# Fitting a minibinder to the helices of Centromere protein S

The helices of Centromere protein S from Cicadellidae present a mixed surface, with leucines, methionines and aromatic rings lying among lysines and glutamates. A binder has to cover the greasy patches while leaving the nearby charges either a partner or access to water. Here a 75-residue minibinder with four helices was varied against that surface.

Target sequence: MAADSLNLEDKLKLACYFEVSKICKFVCENNTLLGELQIDKEAKQLIAELIWKKLKVYAEDLEAFAKHAKRSTINAEDVKLMVRRNPSMVEHMTKMADDLASSKDSKKKKQSKEGNKDVVEIE

Starting binder sequence: NSLRFKQAFYDAMRGNEEEEEESEEAREALEEAIEAYESDDDDEFLEAFEEFRKVSAESERLEGVGIFVRMLLLN

Computed backbone of the complex, before any changes:
């Protein structure tokens, strides 16, 4: 595979895998409870793909949030809000703006409150 | 500047900008990273891709992705 064959999206996906791999290495090296556990390439690829899909959703949600506030750019408060409140909350707020007829269920839905803790590997 | 990195991440995910050309140095680093990735040489992959990320024309976008991945996985 030549470097010229990778477009920007491919490079960003590889950057996602890179960070996943760095985190896995850090965890394995600094946690004796995980000890000799190695996370194989296919597992890291699956984790990276799931995260990539979530990142695409977040970018769409951030754009929708800025548009709801009638801005053409994303500011630091938008990103801080997204990071602080759980990614699924940004999606929920976007949907609420679209359904302005009645403010129903402004609270986070229970199925998204627990977050996605299944990223933690247990062997 | 984390705001600029996060904005570059957003722009890349929306795909509204054309890809910038990579320097020869960046292409060489990326080739090394790809070879290591295909060879399952994780240590070499991490070293080569980190170099690529530093020198790439898309450096800000690549680092922005990394910041968000870390936020998702560590928080």
């Amino acid at each position: 595979m030549a470097a010229d064959s990778l477009n920007l999206e491919d490079k960003l996906k590889l950057a996602c895998y890179f960070e996943v791999s760095k985190i896995c290495k850090f965890v394995c090296e600094n946690n004796t409870l995980l000890g000799e556990l190695q996370i194989d390439k296919e597992a890291k690829q699956l984790i990276a793909e799931l995260i990539w899909k979530k990142l695409k959703v977040y970018a769409e949600d951030l754009e929708a949030f800025a548009k709801h506030a009638k801005r053409s750019t994303i500011n630091a408060e938008d990103v801080k809000l997204m990071v602080r409140r759980n990614p699924s909350m940004v999606e929920h707020m976007t949907k609420m703006a679209d359904d302005l007829a009645s403010s129903k269920d402004s609270k986070k839905k229970k199925q998204s409150k627990e977050g996605n803790k299944d990223v933690v590997e247990i062997e | 500047n984390s705001l600029r990195f996060k904005q570059a991440f957003y722009d890349a995910m929306r795909g509204n900008e054309e890809e910038e050309e990579e320097s020869e140095e960046a292409r060489e680093a990326l080739e090394e990273a790809i070879e290591a990735y295909e060879s399952d040489d994780d240590d070499e992959f991490l070293e080569a891709f980190e170099e690529f990320r530093k020198v790439s024309a898309e450096s800000e976008r690549l680092e922005g992705v990394g910041i968000f991945v870390r936020m998702l996985l560590l928080n």

All structures and outcomes here were computed rather than measured, so real binding may differ. Each variant was made from, and compared with, the template, meaning the best design up to that point. Mutations are always in the binder, and target residues are identified as such.

## S2→I/E17→S/D42→E

S2→I/E17→S/D42→E left predicted binding about the same, so the starting design remained the template. In helix 3, the longer E42 kept the aspartate's hydrogen bond to target S21 and salt bridge to target K44, and added a hydrogen bond to target Y17. In the loops, position 2 still had no stable contact, and S17 only grazed target L8.

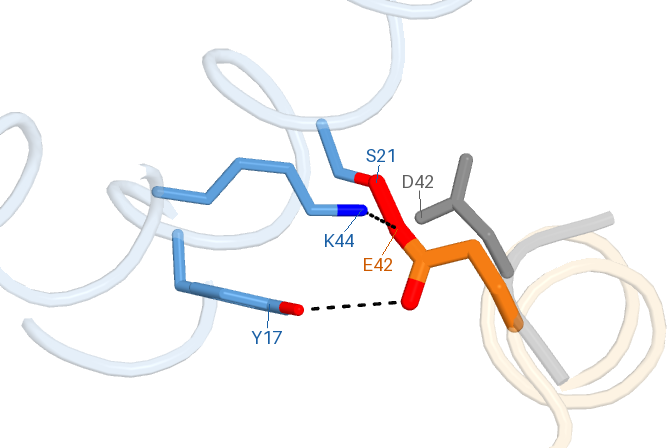
D42→E beside target Y17, S21 and K44, with the old side chain in gray, the new one in orange and target residues in blue. Each close-up shows one of several predicted models, with close polar atoms joined by dashes; the text follows the consensus of the predictions, so the two can differ.

## E19→L/F52→Y

With E19→L/F52→Y, predicted binding was essentially unchanged, and neither mutation was kept. The binder's loop residue E19 had rested against target N7 and L8, hydrogen-bonded to the latter's backbone and paired with target K11. Leucine gave all of this up, while Y52 in helix 3 loosened the phenylalanine's contact with target K11. These interactions apparently contributed little.

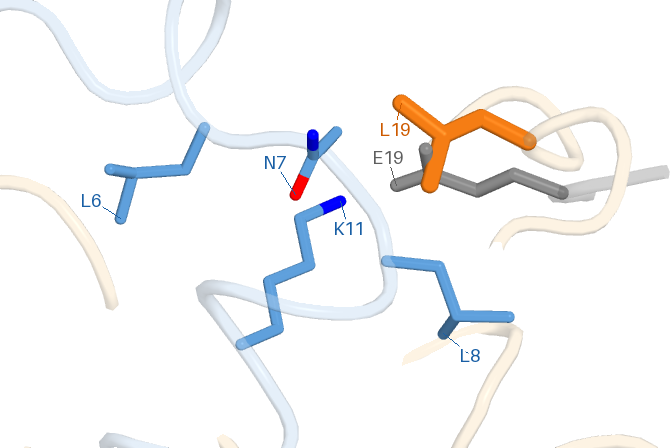
Binder E19→L with target L6, N7, L8 and K11.

## S2→I/R53→E/I67→F

S2→I/R53→E/I67→F made no appreciable difference to predicted binding, and the template stood. R53 in helix 3 had formed a salt bridge with target E19 but sat near the positive target K22. Glutamate still lay against target F18 and shed both the attraction and the repulsion, which may have cancelled out. Neither I2 nor F67, in helix 4, made a lasting contact.

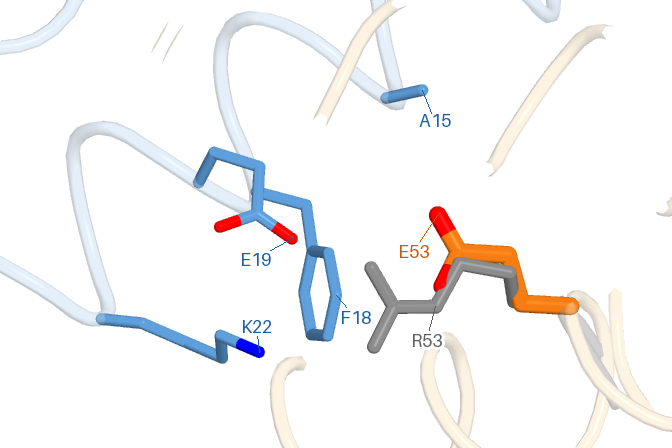
R53→E with target A15, F18, E19 and K22.

## E19→R/D43→E/L62→Q

Predicted binding was weaker for E19→R/D43→E/L62→Q. L62 in helix 4 had packed against target K11 and L12, whereas the polar glutamine only brushed target L12 and A15. R19 bonded to the backbone of target L6 but brought a positive charge near target K11, and E43 in helix 3 lost the salt bridge to target K25. Any of these could have contributed.

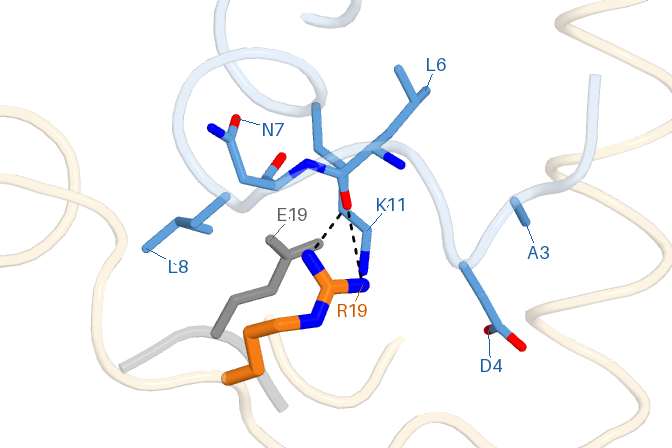
Binder E19→R near target L6, N7, L8 and K11.

## R14→M/F49→Y

R14→M/F49→Y weakened predicted binding. In helix 1, methionine traded the arginine's salt bridge to target E63 for contact with target A59. In helix 3, Y49 covered target L14, A15 and F18 as phenylalanine had, but brought a hydroxyl to a nonpolar patch. Either the missing charge pair or the cost of burying that hydroxyl could explain the result.

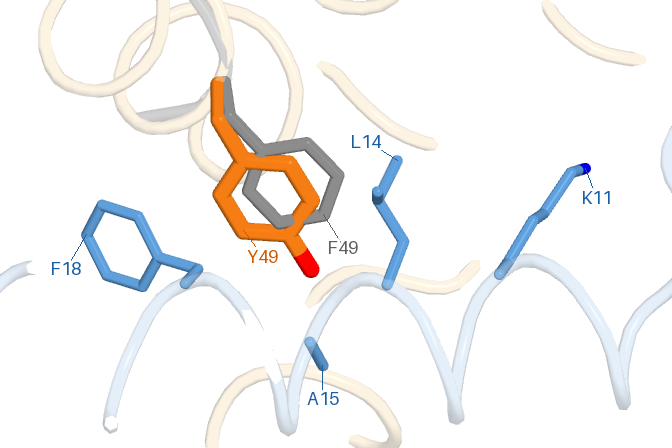
F49→Y with target K11, L14, A15 and F18, the old binder superposed on the new pose.

## K6→A/Y10→K/D42→E

K6→A/Y10→K/D42→E gave much stronger predicted binding and became the template. In helix 1, Y10 had hydrogen-bonded to target E63 and leaned on target I74. K10 lay along target A59, L62 and E63, a plausible fit for a hydrocarbon stem ending in a positive charge. A6 only skimmed target I74 and V79, where the lysine had packed on V79.

Nearby, binder Q7 gained contact with target I74 and binder F9 with target Y58, so trimming the side chains may have let the helix settle. E42 again reached target Y17. Because it had appeared in a neutral variant, the helix 1 pair is the likelier cause, though neither member was tested alone.

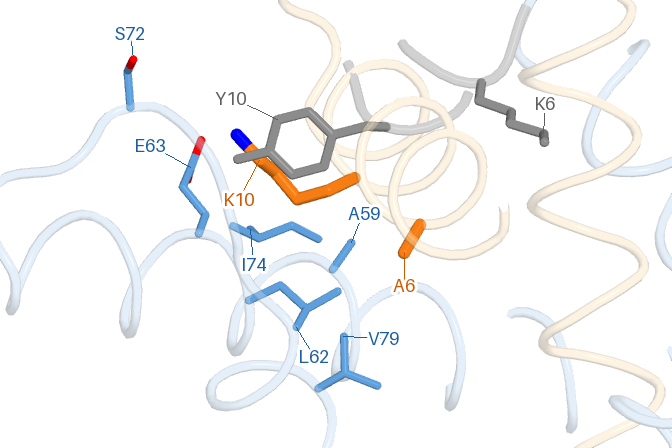
Y10→K and K6→A with target A59, L62, E63, S72, I74 and V79.

## S2→K/F52→Y/F68→I

Predicted binding became much weaker with S2→K/F52→Y/F68→I. F68 in helix 4 had met target M82, while the smaller, branched isoleucine touched target L55 instead. K2 had no stable partner, and Y52 again made only glancing contact with target K11. Since F52→Y had been tolerated earlier, losing the ring at 68 is a reasonable suspect, although K2 cannot be excluded.

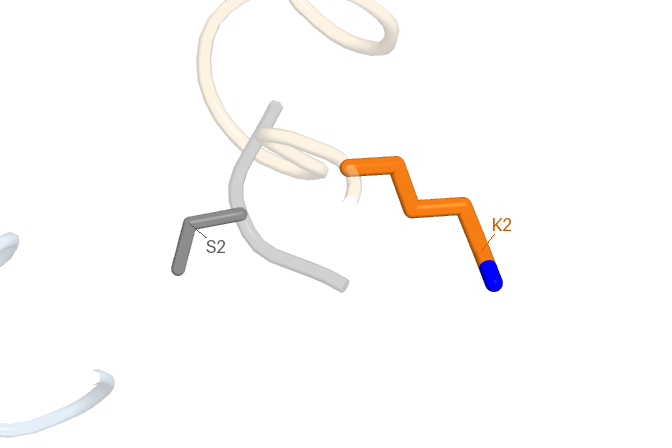
S2→K, with the old binder superposed on the new pose and no target residue near enough to draw.

## E22→Q/F49→I

The E22→Q/F49→I variant was predicted to bind more weakly. Neutral Q22 could not keep the loop's salt bridge to target K11. I49 still touched target L14 and F18 but no longer target A15, suggesting that a branched aliphatic side chain fills this patch less completely than a flat ring.

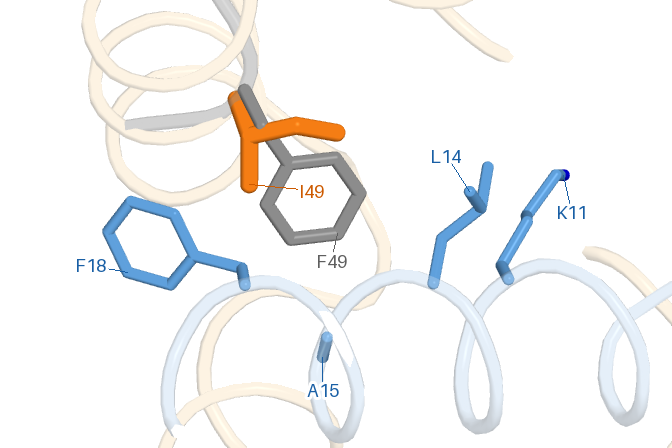
F49→I against target K11, L14, A15 and F18.

## M13→L/E58→D/N75→Q

M13→L/E58→D/N75→Q led to weaker predicted binding. M13 in helix 1 had spanned target W52, L55, K56 and A59. Leucine retained only target W52 and K56, perhaps because it lacks methionine's reach and flexibility. At the binder's C terminus, Q75 lost contact with target M89. The loop residue D58 gained a salt bridge to target K11, which evidently did not compensate.

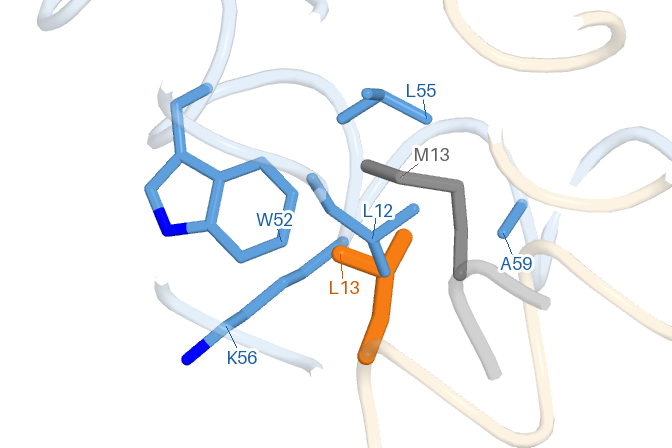
M13→L with target L12, W52, L55, K56 and A59.

## E22→R/L46→I

For E22→R/L46→I, binding was computed to be weaker. Reversing the charge at 22 removed the salt bridge to target K11, and binder E19 also slipped off target N7 and L8. In helix 3, I46 kept target S21 and K22 but lost the leucine's contact with target F18. The cost could lie in the disturbed loop, the altered branching or both.

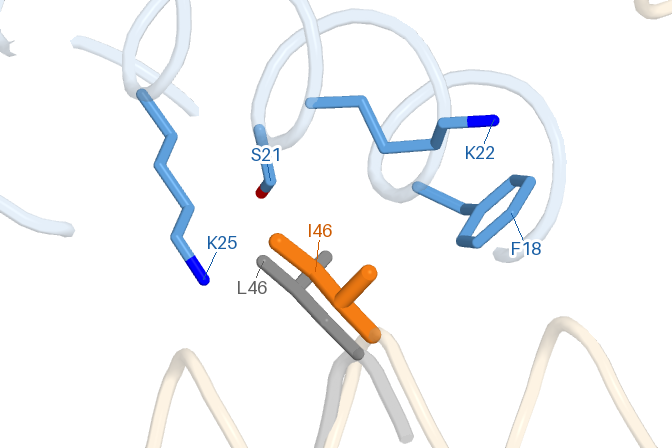
L46→I beside target F18, S21, K22 and K25.

## E58→N/I67→F

E58→N/I67→F strengthened predicted binding, and both mutations were carried into the template. I67 had made no stable contact, but F67 settled against target H92, M93 and M96, whose ring and pliable sulfur-bearing chains suit an aromatic partner. N58 stayed on target L8, as the glutamate had.

The new packing is an appealing explanation. However, F67 had found no partner in an earlier, neutral variant, so its value may depend on N58 or on the other changes around it.

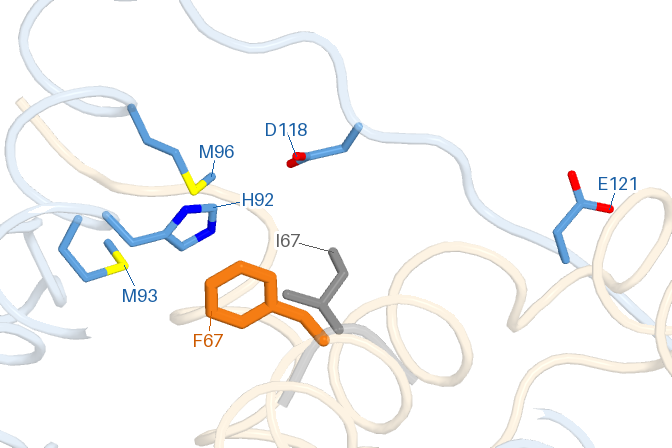
I67→F with target H92, M93, M96, D118 and E121.

## Q7→Y/E42→S

Q7→Y/E42→S resulted in weaker predicted binding. Y7 in helix 1 preserved the hydrogen bond to the backbone of target I74 and added packing on target T73 and I74. The short S42, however, lost the hydrogen bond to target S21 and the salt bridge to target K44, while binder R14 parted from target E60. These polar losses may have outweighed the added packing.

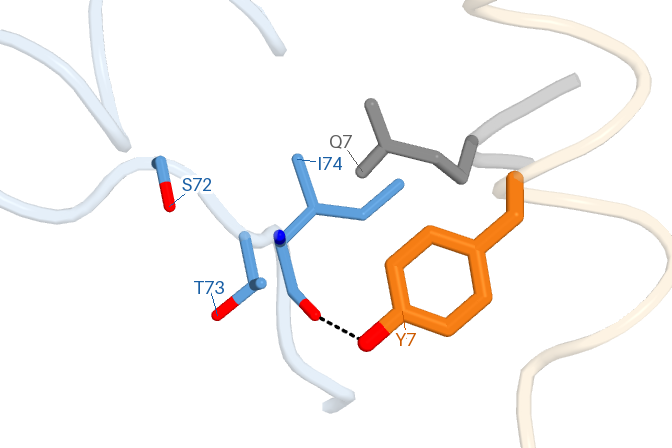
Q7→Y alongside target S72, T73 and I74.

## E17→S/I34→V

Predicted binding held about level with E17→S/I34→V, which was not adopted. Position 17 had no lasting contact before or after. In helix 2, I34 had touched target M1, A3 and L6, and the shorter valine kept only the first of these. Close packing against the target's N terminus therefore seemed to matter little.

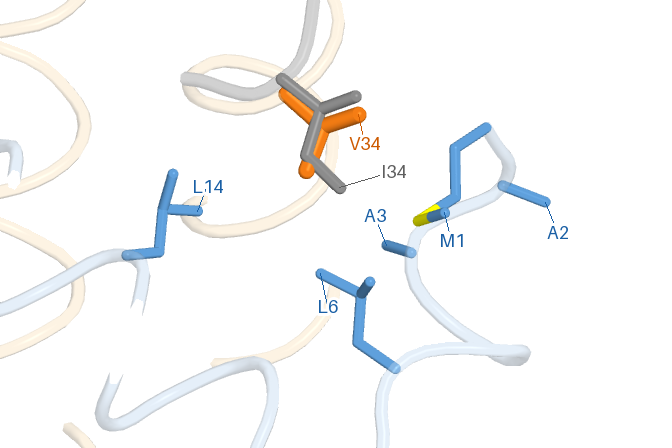
I34→V with target M1, A2, A3, L6 and L14.

## S2→I/F9→M/R53→E

S2→I/F9→M/R53→E made predicted binding far weaker. F9 in helix 1 had nestled among target L55, Y58, A59 and L62, whereas methionine reached only target L55. I2 picked up target V79, and E53 again gave up the salt bridge to target E19. Those two mutations had been tolerated together in the starting design, which points to the lost ring, although the template had since changed.

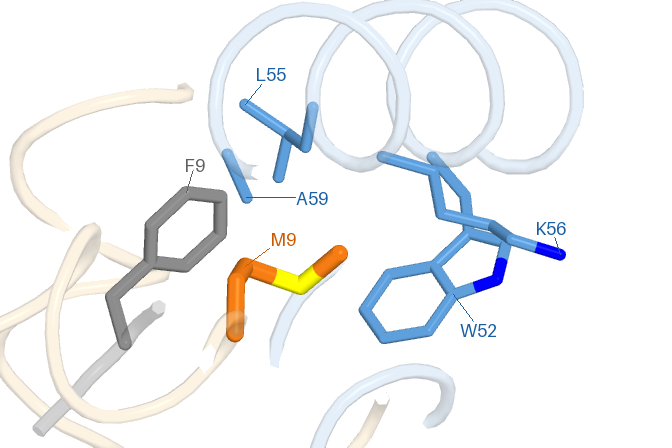
F9→M with target W52, L55, K56 and A59, the old binder superposed on the new pose.

## I34→F/F49→E/R70→Q

With I34→F/F49→E/R70→Q, predicted binding was much weaker. E49 lost target A15 and placed a carboxylate against target L14 and F18, where shedding water is probably costly. In helix 4, Q70 reduced the salt bridge with target E19 to a hydrogen bond, and in helix 2, F34 lost target A3. The charge at 49 looks the most damaging, but it was not isolated.

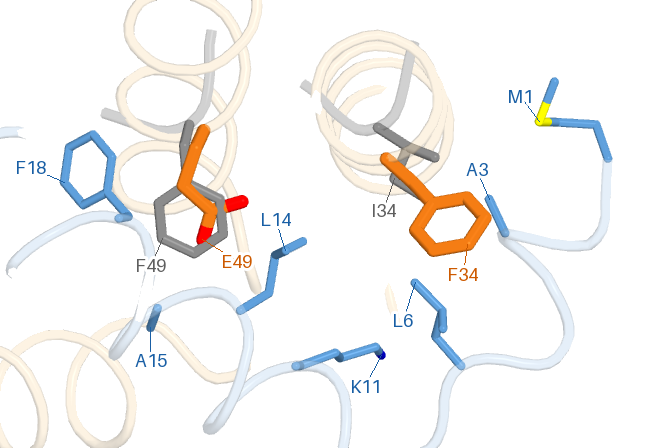
F49→E and I34→F with target M1, A3, L6, K11, L14, A15 and F18.

## F9→L/E19→L/L73→V

F9→L/E19→L/L73→V was predicted to bind far more weakly. L9 merely grazed target L55, Y58 and A59, and V73 in helix 4 kept target I23 but lost target V20 and I51. L19 shed the loop's contacts, as it had before without evident cost. The smaller side chains at 9 and 73 probably left nonpolar surface poorly covered, despite being hydrophobic themselves.

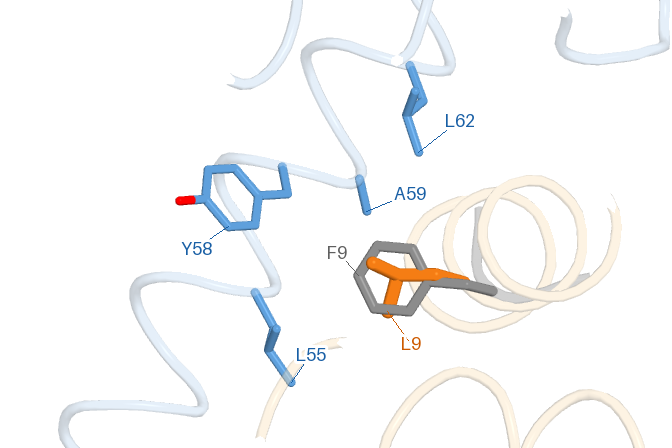
F9→L among target L55, Y58, A59 and L62.

## N1→I/L3→F/V69→I

Predicted binding came out weaker for N1→I/L3→F/V69→I. At the binder's N terminus, I1 reached target A101, and F3 added target V79 and A97 but lost the backbone-to-backbone hydrogen bond with target I74. In helix 4, I69 gained target A15 and L55, while binder L62 and V65 lost target L12 and A15, respectively. The extra bulk may have displaced interactions worth more than those it added.

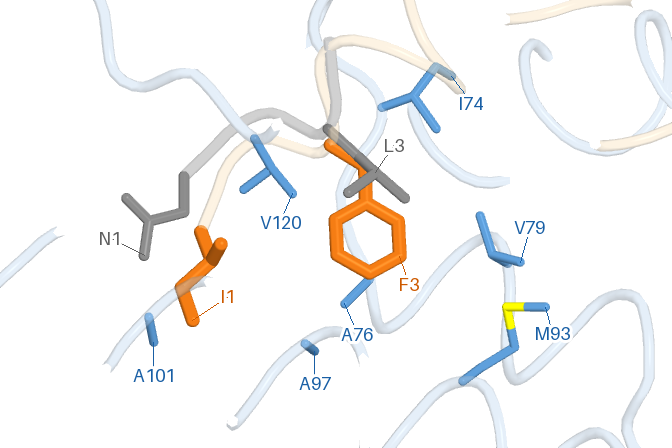
L3→F and N1→I near target I74, A76, V79, A97 and A101.

## E31→M/E50→K/R53→V

E31→M/E50→K/R53→V produced much weaker predicted binding. In the template, E31 in helix 2 touched target A3, E50 and R53 in helix 3 lay on target F18, and R53 paired with target E19. The variant could not be placed reliably on the target, so there were no new contacts from which to explain the loss.

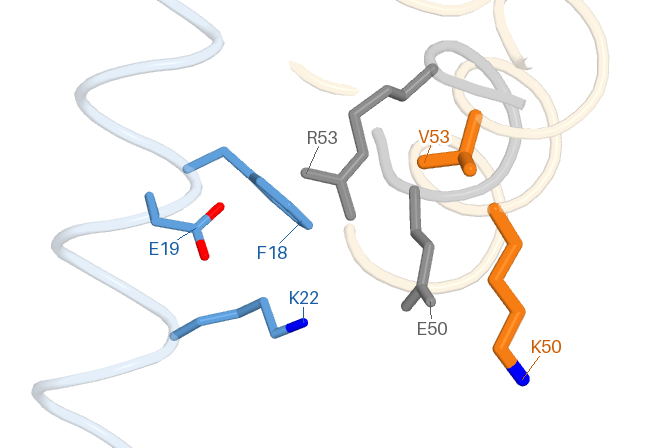
R53→V and E50→K with target F18, E19 and K22, the variant superposed on the template's pose.

## A6→S/V69→Y/M71→Y

Predicted binding was far weaker with A6→S/V69→Y/M71→Y. V69 had fitted against target C16, E19 and I51, and tyrosine exchanged the first of these for target V20. Also in helix 4, M71 had covered target V83 and M89, but Y71 scarcely reached the latter. S6 loosened the contact with target I74, and binder F9 lost target Y58 and L62. The large rings may have disturbed the seating of both helices.

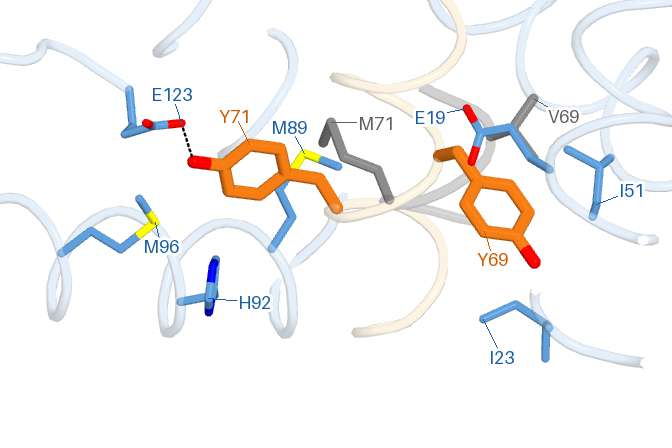
V69→Y and M71→Y near target E19, I23, I51, M89, H92 and M96.

## The resulting design

The best design carried K6→A/Y10→K/D42→E/E58→N/I67→F. Its predicted binding was much stronger than that of the starting design, and its interface was modelled with confidence.

Final binder sequence: NSLRFAQAFKDAMRGNEEEEEESEEAREALEEAIEAYESDDEDEFLEAFEEFRKVSANSERLEGVGFFVRMLLLN

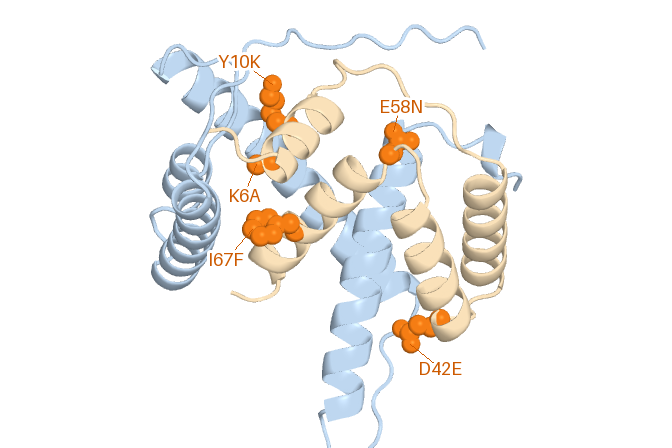
The whole final complex, with the target in pale blue, the binder in pale orange and side chains that differ from the start as orange spheres.

## What the predictions favored

Because mutations came in groups, preferences at single positions are inferences. In helix 1, the predictions favored a phenylalanine at 9 against target L55, Y58, A59 and L62, and a flexible methionine at 13. They also favored a small residue at 6 together with positive side chains at 10 and 14, facing the acidic patch of target E60 and E63.

Helix 3 did best with leucine at 46 and phenylalanine at 49 around target F18, and an acid at 42 for target S21 and K44. In helix 4, the preferred set was an aromatic ring at 67 for target H92, M93 and M96, another at 68 near target M82, a compact valine at 69, arginine at 70, methionine at 71 and leucines at 62 and 73.

The predictions tolerated lost contacts at binder positions 19, 34 and 52 in some variants. They disfavored variants that removed the rings at 9 or 68, made 49 or 62 polar, enlarged 69, or gave up the salt bridges at 14, 22 or 42, even when new contacts appeared elsewhere.